# A minibinder for a sigma-70 family factor

The target is an RNA polymerase sigma factor of the sigma-70 family, from Oscillospiraceae, or possibly one domain of it. The site is a largely helical surface that mixes hydrophobic and charged side chains and includes a loop. An 81-residue minibinder meets it mainly through its second and third helices. All structures and binding outcomes here are computed predictions, not laboratory measurements.

Target sequence: MNITRERVDSLLKGYRKERPTLTVLLEQELSKEMPSRSTAETLDKELSLYSALVESVMKLNSHDRPVVLFHYFSEEHISISDTAAHFDIDPSTVCRILARAKKSLALIMNRNEGT

Starting binder: DYREELRELAEEFEESKKSGDPYEVAGIYFKQFRRTQRILRALLPAFADDDDDDDSEEIARLIRYALRLLAEIMEEIIEVL

Each design edits the binder and is compared with the best design so far, initially the starting one.

## The binder's two contact helices

Q: Does Phe33 to Met make this a weaker predicted binder?

A: Yes, weaker. Phe33, in the second helix, packs against target Leu47 and Ser51. With flexible Met, the binder cannot be placed reliably, so the cause is unclear.

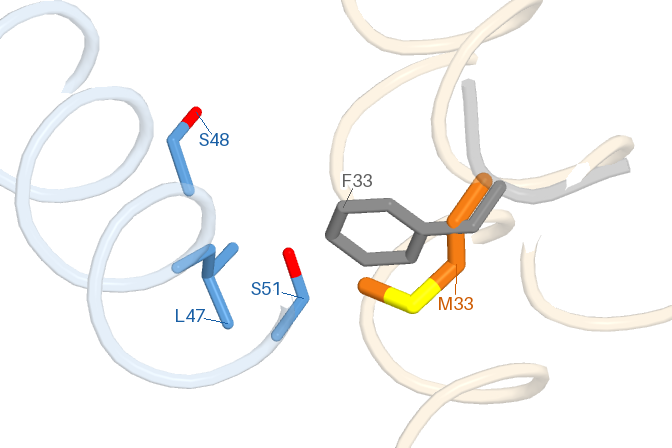
Phe33 to Met near target Leu47 and Ser51, with the old side chain gray, the new one orange and target residues blue. Throughout, dashed lines are the polar contacts of just the one model drawn; the text follows the consensus of the predictions, so the two can differ.

Q: Please excuse the basic question, but what do Leu67 to Ile and Leu81 to Val do to predicted affinity?

A: They reduce it. Leu67, in the third helix, touches target Ala40 and Leu43, while terminal Leu81 touches target Val54, Met58 and Leu69. Branching near the backbone may fit poorly, but no dependable pose emerges and neither edit is isolated.

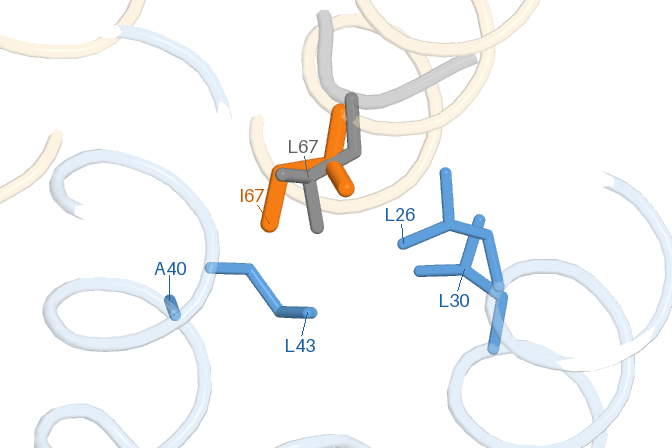
Leu67 to Ile near target Ala40 and Leu43.

Q: After Ala60 to Leu, is the binder predicted to be worse than the best design so far?

A: Yes, it binds worse in the model. Ala60, in the third helix, nestles against target loop residues Met34 and Pro35. Leu may be too bulky, though its placement is uncertain.

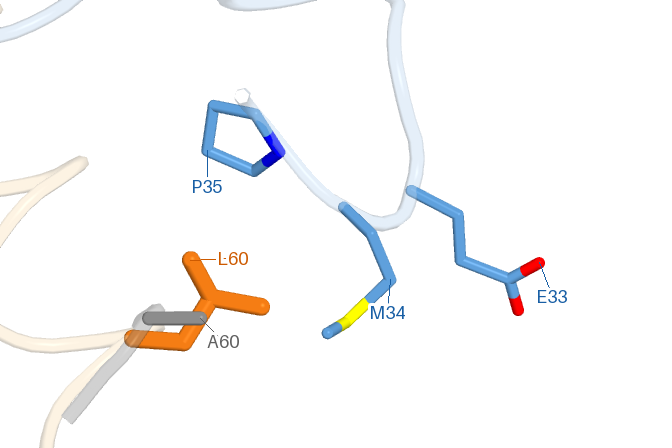
Ala60 to Leu near target Met34 and Pro35.

Q: Could you tell me whether Arg41 to Glu with Leu44 to His tends to improve or spoil predicted binding?

A: It tends to spoil it badly. In the second helix, Arg41 forms a salt bridge with target Asp44, and Leu44 contacts target Arg37 and Glu41. Glu could repel that aspartate, but His may also contribute, and the modelled complex is unreliable.

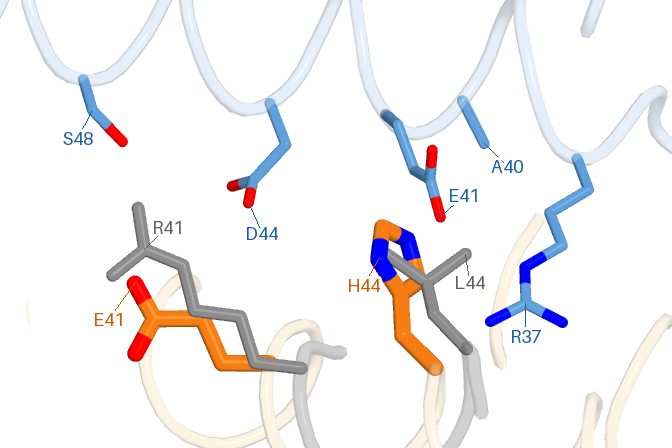
Arg41 to Glu and Leu44 to His near target Arg37, Glu41 and Asp44.

## The surface around target Val54

Q: Do Phe33 to Ile, Met74 to Phe and Leu81 to Met weaken predicted binding?

A: No, they strengthen it greatly, and all three are kept. In the third helix, Phe74 retains methionine's contacts with target Tyr50, Ser51 and Val54 and adds Tyr15 and Leu47. Ile33 touches only target Ser51, and Met81 keeps leucine's partners. The ring plausibly fills this surface better, although the edits share the credit.

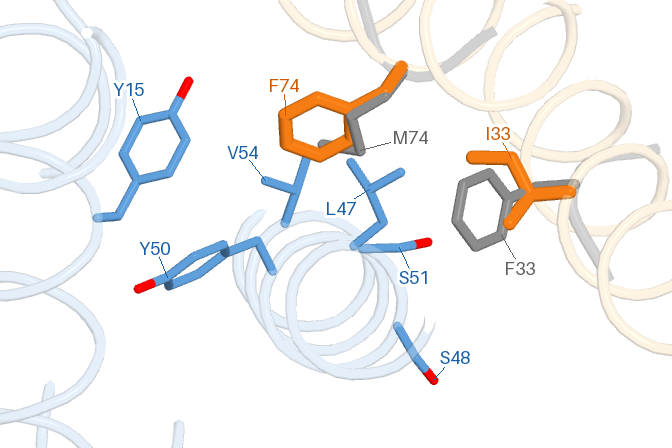
Met74 to Phe and Phe33 to Ile near target Tyr15, Leu47, Tyr50, Ser51 and Val54.

Q: What do Phe30 to Leu, Ala60 to Leu and Ile78 to Asp do to predicted affinity?

A: They reduce it sharply. Leu30, in the second helix, loses target Met58 and picks up Ser51, while Leu60 loses target Met34. Asp78, in the third helix, trades target Val54 for a salt bridge with Arg19. Poorer packing may outweigh the new charge pair.

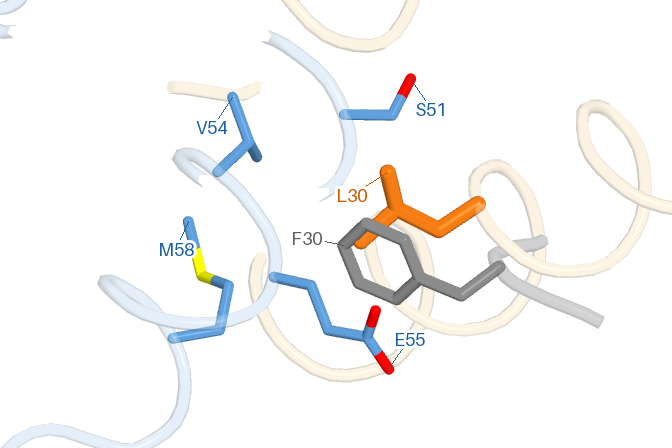
Phe30 to Leu near target Ser51, Val54, Glu55 and Met58.

## The target's loop

Q: Is the binder predicted to be worse after Arg64 to Lys?

A: No, it is expected to bind better, and Lys64 is carried forward. From the third helix, Arg64 hydrogen-bonds to the backbone of target Leu30 and Lys32 and touches Pro35. Lys keeps the latter two contacts and packs against target Leu30 instead. Its slimmer tip may suit this corner while preserving the charge.

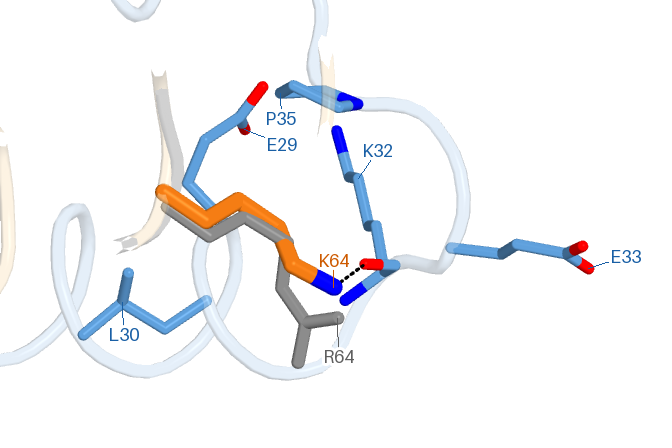
Arg64 to Lys near target Leu30, Lys32 and Pro35.

## Target Glu55 and its neighbours

Q: Does combining Arg34 to Ala, Phe74 to Met and Ile77 to Gly tend to improve or spoil predicted binding?

A: It tends to spoil it severely. Ala34, in the second helix, gives up a salt bridge with target Glu55, and Met74 retains only target Tyr50. Ile77 only grazes target Val54, but Gly may destabilize the third helix. Any of these could contribute.

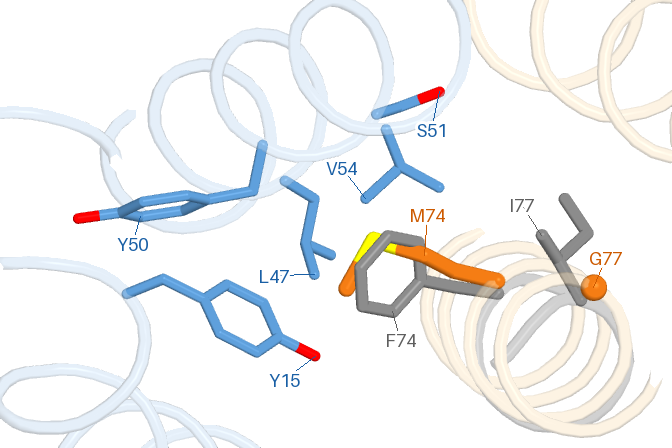
Phe74 to Met and Ile77 to Gly near target Tyr50 and Val54.

Q: Does Phe30 to Arg make a weaker predicted binder?

A: Yes, far weaker. Arg30 gains a salt bridge with target Glu55 and touches Ala52, but leaves Val54. The charge pair apparently cannot replace the ring's hydrophobic packing.

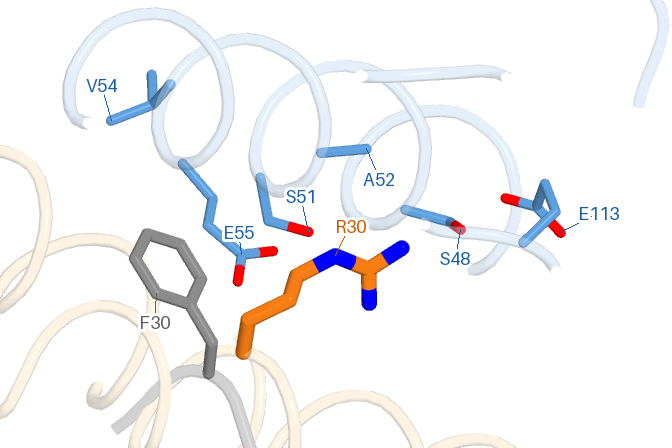
Phe30 to Arg near target Ala52, Val54 and Glu55.

Q: What does Arg34 to Thr do to predicted affinity?

A: It leaves it about the same, and the edit is not kept. The salt bridge with target Glu55 disappears and Thr finds no lasting partner. That bridge seems dispensable, so its loss is unlikely to explain the earlier result with Ala34.

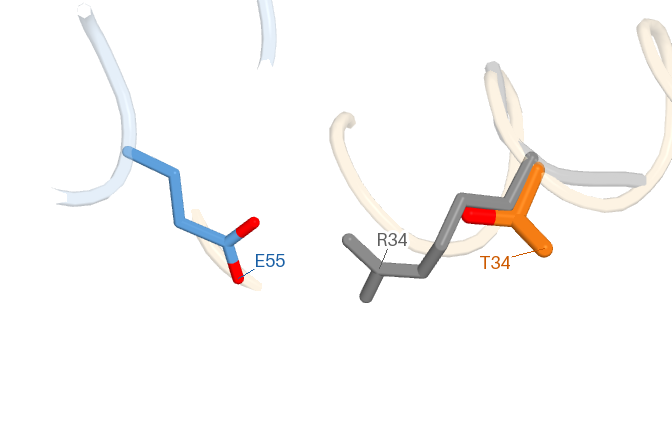
Arg34 to Thr near target Glu55.

## Along the third helix and across to the second

Q: Is the binder predicted to be worse after Ala71 to Pro?

A: Yes, much worse. Both residues touch target Leu26, so contacts do not explain it. Proline lacks a backbone amide hydrogen and probably distorts the third helix.

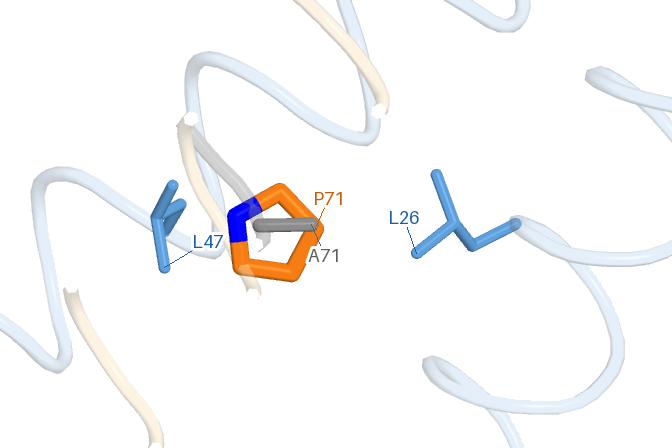
Ala71 to Pro near target Leu26 and Leu47.

Q: Does pairing Tyr23 to Glu with Ile78 to Glu tend to improve or spoil predicted binding?

A: It tends to improve it, and both edits stay. Glu23, in the second helix, lets go of target Met58, which binder Ala26 now touches. Glu78 exchanges target Val54 for a salt bridge with Arg19 and a hydrogen bond to Tyr15. Binder Phe74 also gains target Arg19 while losing Tyr15 and Leu47. Glutamate's reach may help, since Asp78 misses that tyrosine, but neither acid is tested alone.

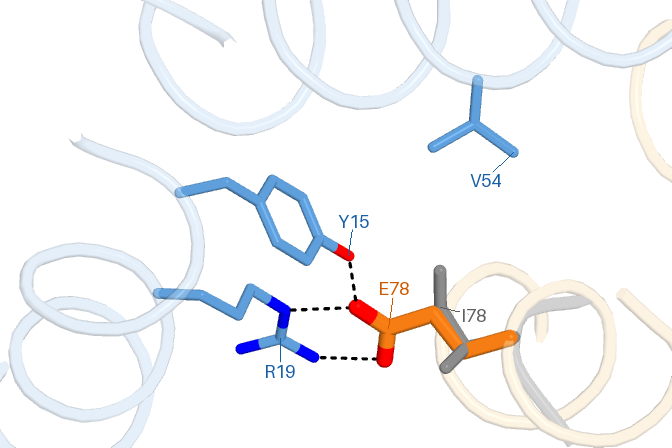
Ile78 to Glu near target Tyr15, Arg19 and Val54.

Q: Do Phe30 to Leu and Phe74 to Met make a weaker predicted binder?

A: Yes, much weaker. Leu30 again loses target Met58, and Met74 shifts from target Tyr50, Ser51 and Val54 toward Leu22 and Leu47. Removing both rings probably leaves the central patch poorly filled.

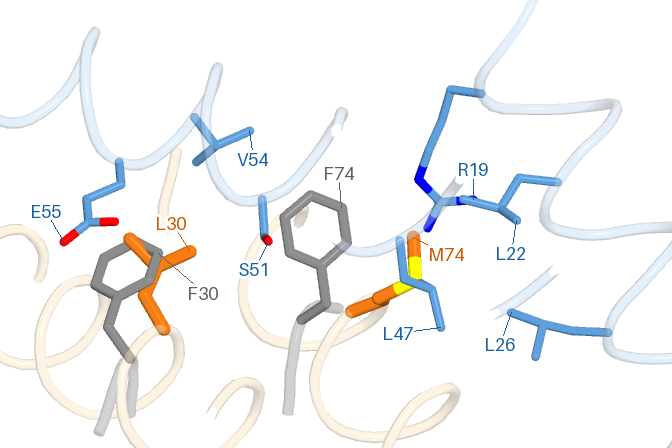
Phe30 to Leu and Phe74 to Met near target Leu22, Leu47, Ser51 and Val54.

Q: What do Ala60 to Leu and Phe74 to Met do to predicted affinity?

A: They reduce it greatly. Leu60 keeps alanine's partners, while Met74 loses target Arg19. Elsewhere, binder Ala26 and Phe30 leave target Met58, and binder Gln37 loses its hydrogen bond to target Asp44. Since Leu60 is unfavorable alone, Met74 cannot take all the blame.

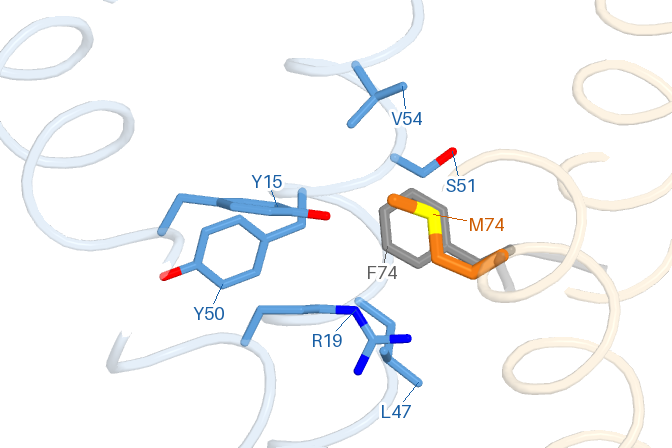
Phe74 to Met near target Arg19, Tyr50, Ser51 and Val54.

Q: Is the binder predicted to be worse after Ile63 to Ala, Leu67 to Ile and Arg68 to Lys?

A: Yes, far worse. Ala63 loses faint contacts with target Pro35 and Ala40. Ile67 still touches target Ala40 and Leu43, and Lys68 still touches target Leu30. These modest changes explain little, though lost packing on target Met58 and Met34 elsewhere suggests a shifted fit.

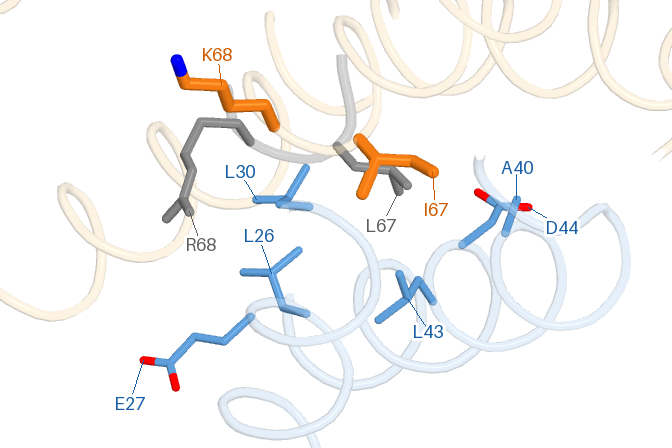
Leu67 to Ile and Arg68 to Lys near target Leu30, Ala40 and Leu43.

## The second helix's polar contacts

Q: Does Arg34 to Leu with Gln37 to Ala tend to improve or spoil predicted binding?

A: It tends to spoil it badly, and no trustworthy pose results. Neither new side chain can supply the old links: Arg34 to target Glu55, and Gln37's hydrogen bonds to target Asp44 and Ser48. Because Thr34 is tolerated, losing Gln37 is the likelier cause, though unproven.

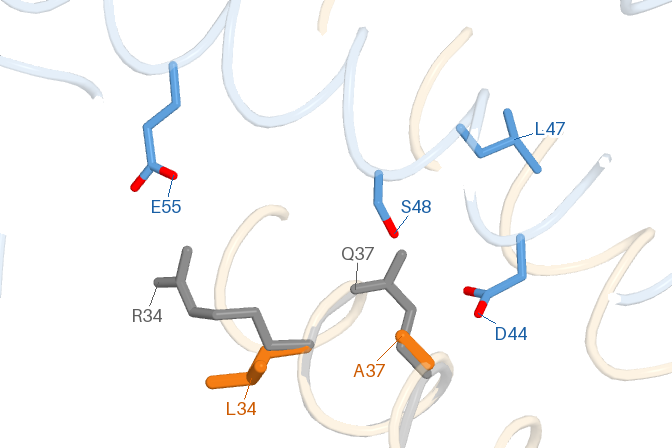
Arg34 to Leu and Gln37 to Ala, laid onto the earlier pose, near target Asp44, Ser48 and Glu55.

## The whole interface

The best design overall carries Tyr23 to Glu, Phe33 to Ile, Arg64 to Lys, Met74 to Phe, Ile78 to Glu and Leu81 to Met. It is predicted to bind far better than the start, with a confidently modelled interface.

Final binder: DYREELRELAEEFEESKKSGDPEEVAGIYFKQIRRTQRILRALLPAFADDDDDDDSEEIARLIKYALRLLAEIFEEIEEVM

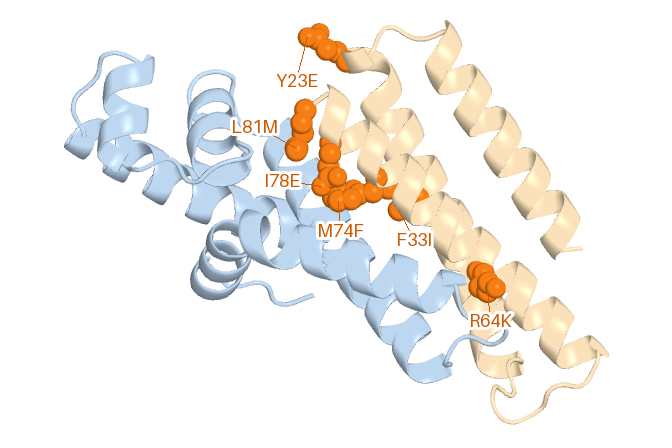
The final complex, with the target pale blue, the binder pale orange and changed side chains as orange spheres.

The predictions favor aromatic rings at binder positions 30 and 74, covering the target surface around Tyr50, Val54 and Met58, with hydrophobic Ile33, Leu67 and Met81 alongside. Beside the target's loop, they favor small Ala60 and positively charged Lys64. Binder Gln37 and Arg41 suit target Asp44 and Ser48, and binder Glu78 suits target Tyr15 and Arg19. Of these preferences, only those at 30, 60 and 64 rest on single edits that directly support them.

The predictions argue against added bulk at 60, proline at 71 and trading the ring at 30 for a charge. Salt bridges to target Glu55 appear to offer little, while well-fitted packing on intact helices seems to matter more.